Biochemist: A phenylalanine sits among the strands that form this site on a bacterial acylphosphatase, and the binder is a nanobody.

The target is: MEARAEIIVNGLVQGVGFRYFVYREAQSLGLNGFVKNLYTGEVLTVVEGDKALIEELIKKIKIGPMHASVKNCFVNWQETKNEFDDFNIR

The starting nanobody is: EVQLVESGGGLVQPGGSLTLSCAASGFTFSRSIMAWYRQAPGKKRELVAGIPIGGGIMYMDSVKGRFTISRDNAKNSVYLQMNSLRAEDTAVYYCARPLSLESLLVGAGHWGQGTLVTVSS

How do they meet?

Structural biologist: Every structure and effect on binding here comes from computation, not experiment. Numbering runs sequentially along each chain, without an antibody scheme. That phenylalanine, target Phe74, lies against binder Met58 and Leu101. Leu101 also touches target Glu6, Ile8 and Asn76, while binder Arg31 and Asp61 form salt bridges with target Glu79 and Lys71, respectively.

Biochemist: The first trial changes the binder's Pro52 to Ala, Gly54 to Glu, Gly56 to Ala and Leu105 to Met. What happens?

Structural biologist: The modelled interaction gets stronger, so this becomes the parent sequence, the basis for further changes. In CDR2, glancing contacts become real packing: Ala52 against target Phe74 and Asn76, Ala56 against Phe74, and Glu54 against Asn76 and Trp77, with a hydrogen bond to the Trp77 backbone. In CDR3, Met105 keeps leucine's contacts with target Ile8 and Glu42 and adds Leu38. Binder Gly55 loses its backbone hydrogen bond to target Val75. Broader packing probably outweighs that loss, though no single change can take the credit.

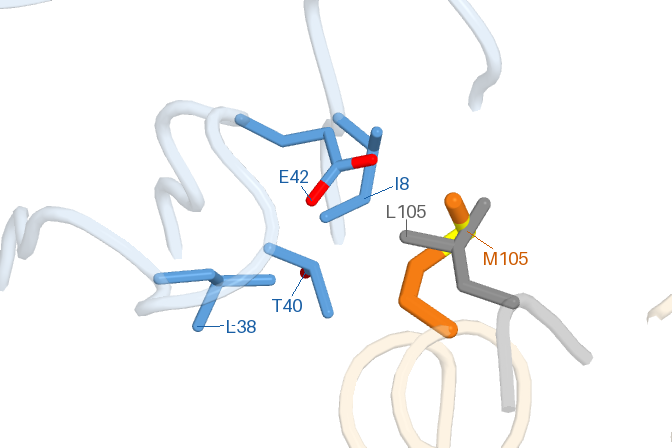
Binder Leu105 to Met, with the old side chain gray, the new one orange, and target Ile8, Leu38, Thr40 and Glu42 blue. The close-ups each come from a single predicted structure, whose polar contacts are dashed; some don't hold up in repeat predictions, and the text doesn't count them.

Biochemist: What about Ile53 to Val, Glu54 to Thr, Ile57 to Asp and Leu104 to Ile?

Structural biologist: The modelled interaction gets far weaker, with no reliable placement of the nanobody. In the parent sequence, Ile53 makes a backbone hydrogen bond to target Asn76, Glu54 rests on Trp77, and Leu104 on Phe74. Shorter or differently branched side chains may disturb that fit.

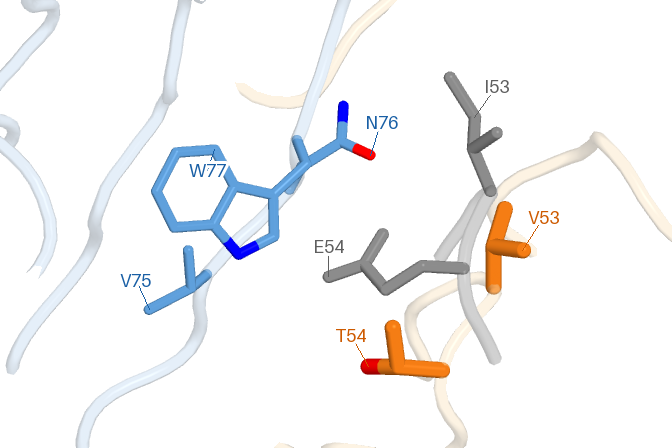
Binder Glu54 to Thr and Ile53 to Val, beside target Val75, Asn76 and Trp77.

Biochemist: And Ile57 to Thr alone?

Structural biologist: That strengthens the modelled interaction and joins the parent sequence. Both side chains only graze target Phe74, so the contacts do not explain the gain.

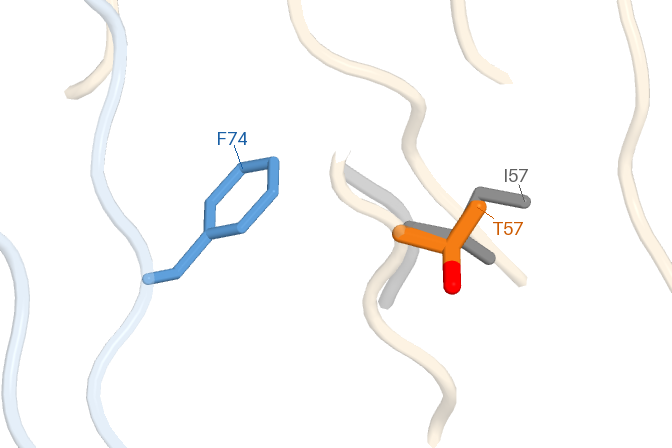
Binder Ile57 to Thr, near target Phe74.

Biochemist: How do Arg31 to Glu, Ala52 to Phe, Thr57 to Ala and Val106 to Ser fare?

Structural biologist: They give a much weaker modelled interaction and an uncertain complex. Glu31 would put a negative charge where arginine pairs with target Glu79, Phe52 may crowd Phe74 and Asn76, and Ser106 offers less nonpolar surface than valine to target Tyr39. Any of these could contribute.

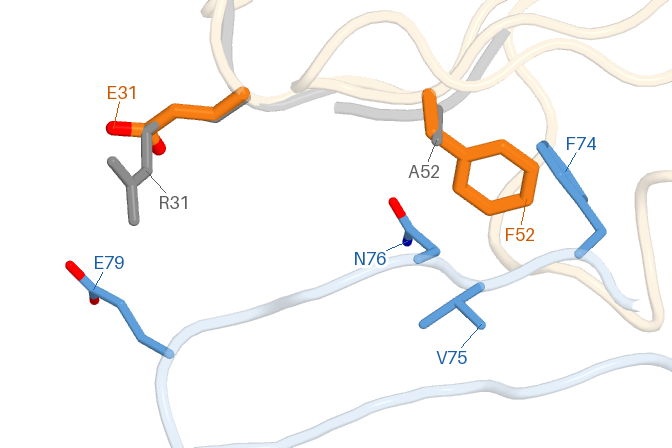
Binder Ala52 to Phe and Arg31 to Glu, overlaid on the parent's pose, with target Phe74, Val75, Asn76 and Glu79.

Biochemist: What follows from Gly50 to Leu, Ile53 to Leu and Leu101 to Tyr?

Structural biologist: The modelled interaction weakens greatly, leaving no dependable arrangement to inspect. Leu101 normally nestles among target Glu6, Ile8, Phe74 and Asn76, where a tyrosine ring may not fit. Replacing Gly50 also adds bulk near Phe74, so the cause stays open.

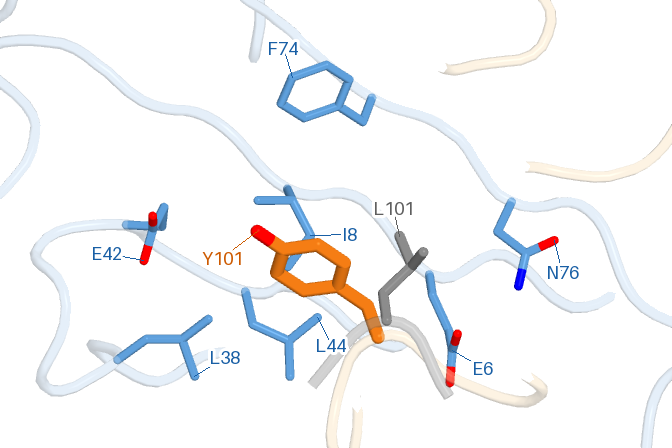
Binder Leu101 to Tyr, among target residues including Glu6, Ile8, Phe74 and Asn76.

Biochemist: What does Ile33 to Ala do?

Structural biologist: By itself it makes the modelled interaction far weaker, and the docking becomes doubtful. Ile33, in CDR1, leans on target Asn76, and alanine's methyl group is probably too short to fill that space.

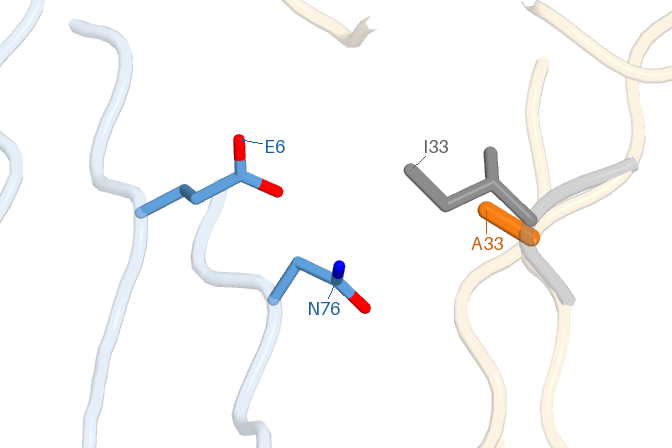
Binder Ile33 to Ala, overlaid on the parent's pose, with target Glu6 and Asn76.

Biochemist: And Glu102 to Met?

Structural biologist: Again the modelled interaction is much weaker, without a trustworthy structure. Glu102 forms a salt bridge with target Lys36 in the parent sequence and lies against Leu38 and Leu44. Methionine could suit the leucines but cannot pair with lysine, which suggests the charge matters.

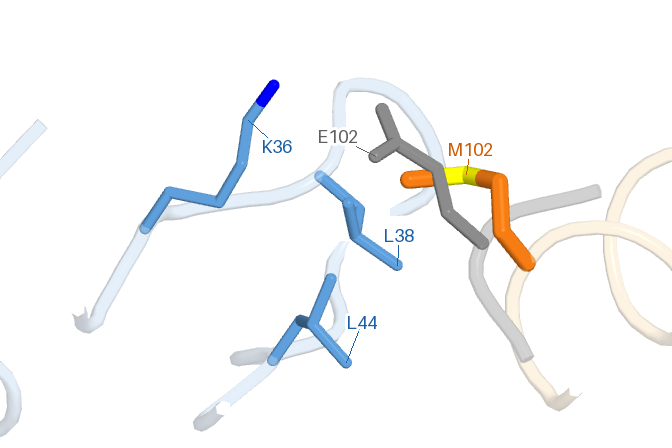
Binder Glu102 to Met, beside target Lys36, Leu38 and Leu44.

Biochemist: This trial combines Glu54 to Gly, Ala56 to Gly, Ser100 to Thr and Val106 to Leu. The result?

Structural biologist: A far weaker modelled interaction. Gly54 gives up the packing against target Trp77, and Gly56 only brushes Phe74. Position 100 still skims target Glu6 and position 106 still meets Tyr39, so the glycines are the likelier cause, perhaps also by loosening the loop.

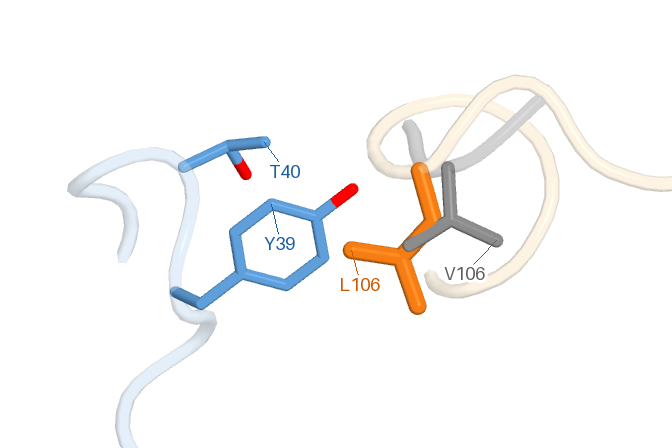
Binder Val106 to Leu, beside target Tyr39 and Thr40.

Biochemist: How about Ala56 to Val?

Structural biologist: The modelled interaction becomes much weaker, and the nanobody has no clear position. Alanine sits directly against target Phe74, apparently with too little room for a branched side chain.

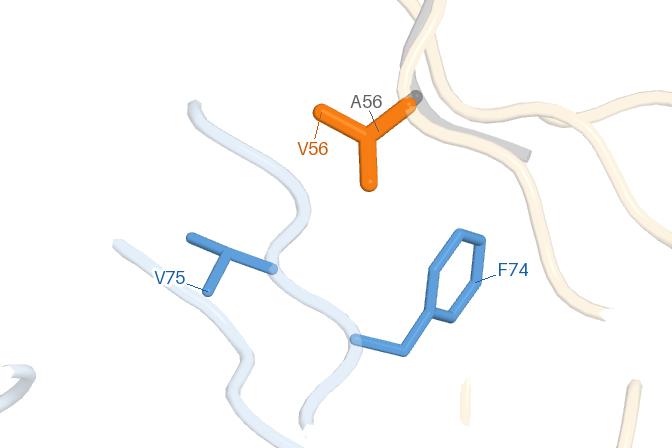
Binder Ala56 to Val, beside target Phe74 and Val75.

Biochemist: And Ile51 to Gly, Ile53 to Pro and Leu101 to Asp?

Structural biologist: Together they weaken the modelled interaction severely, and no convincing complex emerges. Aspartate would bring charge to leucine's place beside the nonpolar target residues Ile8 and Phe74. Proline might also distort the backbone through which Ile53 bonds to target Asn76.

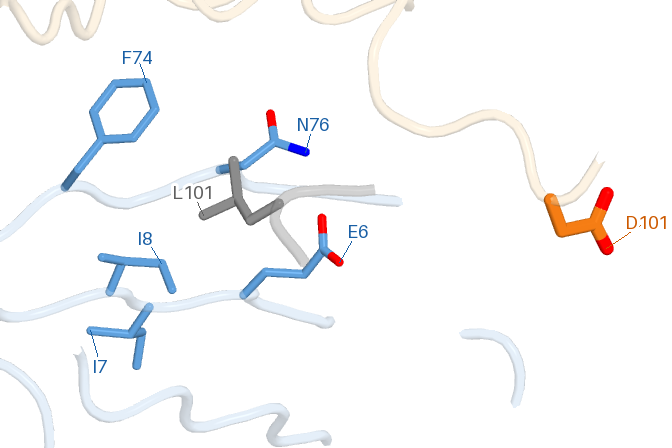
Binder Leu101 to Asp, overlaid on the parent's pose, with target Glu6, Ile7, Ile8, Phe74 and Asn76.

Biochemist: What of Glu54 to Gly, Ala56 to Gly, Met105 to Leu and Val106 to Ser?

Structural biologist: The modelled interaction is far weaker, its geometry unresolved. All four changes shorten side chains that touch the target, at Trp77, Phe74, Leu38 and Tyr39 respectively, so packing may suffer in both loops.

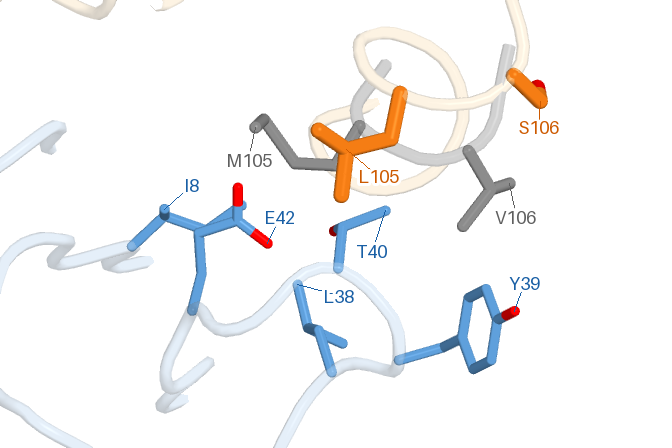
Binder Met105 to Leu and Val106 to Ser, near target Ile8, Leu38, Tyr39 and Glu42.

Biochemist: What happens with Ser103 to Glu?

Structural biologist: The modelled interaction gets stronger, and the parent sequence takes on Glu103. Neither residue makes a lasting contact with the target, so the reason is unclear.

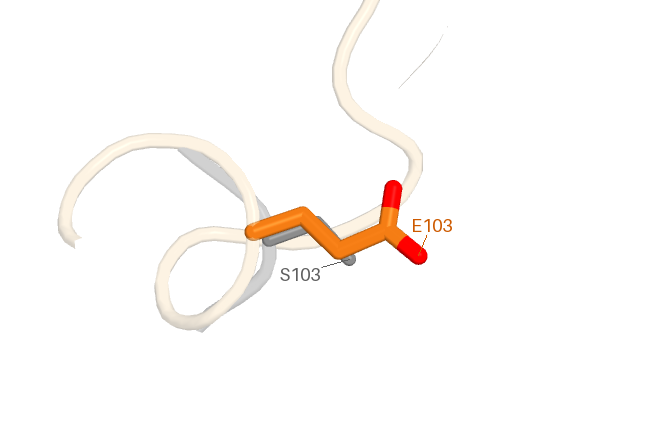
Binder Ser103 to Glu, with no target residue close enough to draw.

Biochemist: And Glu54 to Gly, Pro98 to Leu and Ser100 to Thr?

Structural biologist: Here the modelled interaction gets weaker. Position 54 loses its contact with target Trp77, while 98 stays off the target and 100 remains at the fringe of Glu6. The lost packing is a plausible cause, though removing proline could also alter CDR3.

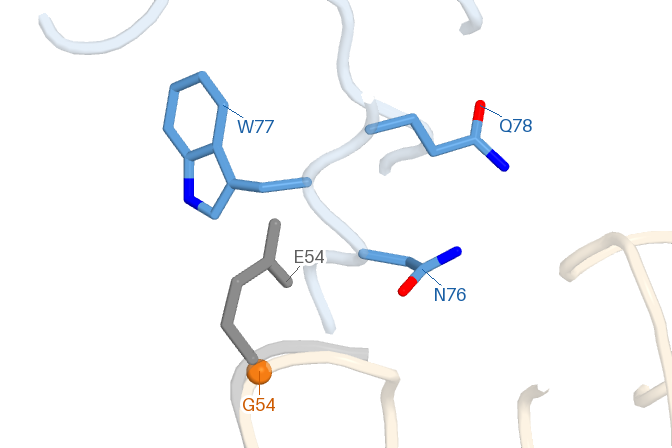
Binder Glu54 to Gly, beside target Asn76, Trp77 and Gln78.

Biochemist: How do Ala52 to Pro, Glu54 to Gly and Val106 to Thr compare?

Structural biologist: They leave the modelled interaction much weaker. Pro52 keeps target Asn76 but loses Phe74, and Gly54 hardly reaches Trp77. Binder Leu101 and Leu104 also come off Phe74, although Thr106 holds Tyr39 and Glu102 gains target Leu44. The interface seems to shift at the expense of packing around the phenylalanine.

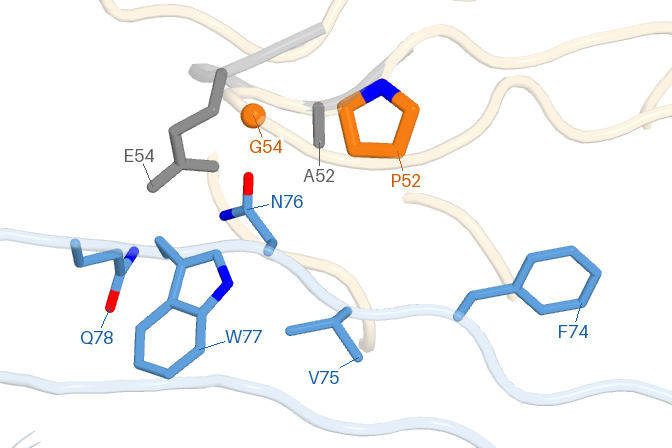
Binder Ala52 to Pro and Glu54 to Gly, along target Phe74 through Gln78.

Biochemist: What about Ile33 to Val, Leu99 to Arg and Val106 to Leu?

Structural biologist: The modelled interaction strengthens, and all three enter the parent sequence. Val33 retains the contact with target Asn76, Leu106 retains Tyr39, and position 99 has no consistent partner before or after. These unchanged contacts do not reveal which change helps.

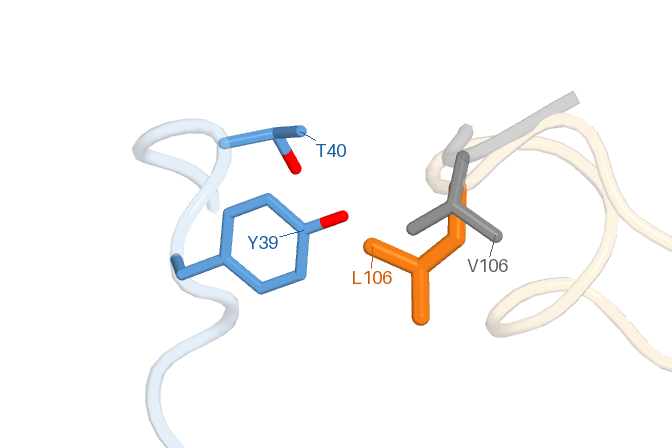
Binder Val106 to Leu, next to target Tyr39 and Thr40.

Biochemist: And Arg31 to Asn?

Structural biologist: The modelled interaction stays about the same, and the parent sequence keeps Arg31. Asparagine loses the salt bridge to target Glu79 without replacing it, so that pairing appears to add little.

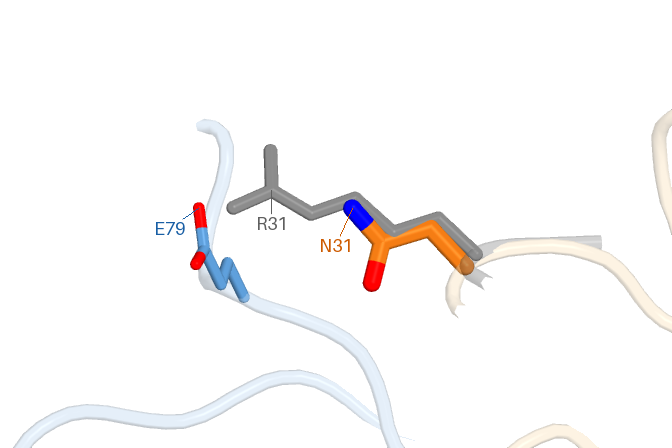
Binder Arg31 to Asn, near target Glu79.

Biochemist: What comes of Leu101 to Arg, Glu102 to Trp and Leu104 to Met?

Structural biologist: The modelled interaction gets far weaker, with no credible docking. Arginine would place charge by target Ile8 and Phe74, tryptophan cannot keep the salt bridge to Lys36, and methionine may alter the packing Leu104 makes with Phe74. Their effects cannot be separated.

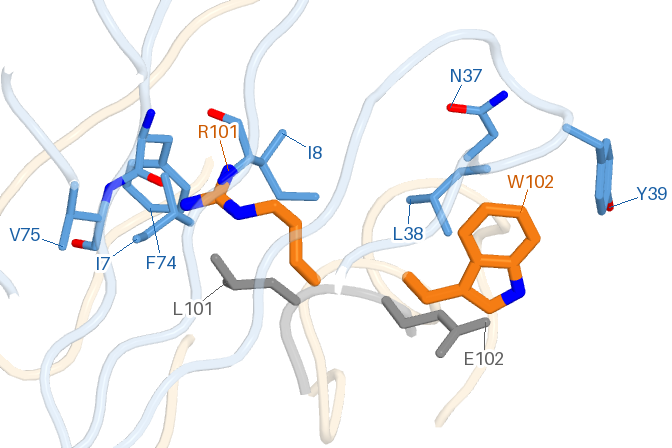
Binder Leu101 to Arg and Glu102 to Trp, overlaid on the parent's pose, with target residues including Ile8, Leu38, Tyr39 and Phe74.

Biochemist: Which design is best overall?

Structural biologist: The one carrying Val33, Ala52, Glu54, Ala56, Thr57, Arg99, Glu103, Met105 and Leu106. Its modelled interaction is far stronger than the starting nanobody's, and its interface is predicted with confidence.

Its sequence is: EVQLVESGGGLVQPGGSLTLSCAASGFTFSRSVMAWYRQAPGKKRELVAGIAIEGATMYMDSVKGRFTISRDNAKNSVYLQMNSLRAEDTAVYYCARPRSLEELMLGAGHWGQGTLVTVSS

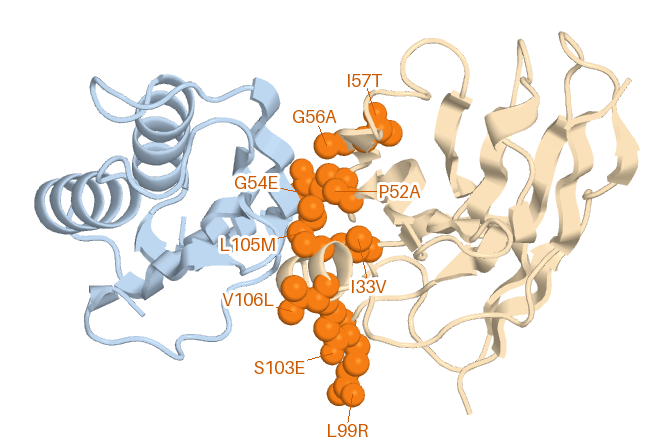
The whole final complex, with the target pale blue, the binder pale orange, and side chains that differ from the start as orange spheres.

Biochemist: So what does this target want from a binder?

Structural biologist: The predictions favor close nonpolar packing around target Phe74, with small alanines at binder positions 52 and 56 and larger aliphatic side chains at Met58, Leu101 and Leu104. Along the same strand, they favor valine or isoleucine at binder position 33 and the Ile53 backbone bond, both at target Asn76, with Glu54 lying against Trp77. In CDR3, they favor acidic Glu102 opposite target Lys36, Met105 across Ile8, Leu38 and Glu42, and a nonpolar residue at 106 against Tyr39. Binder Asp61 and Lys64 add polar contacts with target Lys71 and Asn72, though no trial tests them, while the Arg31 salt bridge looks dispensable.

Single changes argue against shrinking binder position 33 to alanine, enlarging 56 to valine, or swapping the acid at 102 for methionine. Combined changes argue, less directly, against glycine at 54, proline or a bulky ring at 52, and charged or aromatic residues at 101.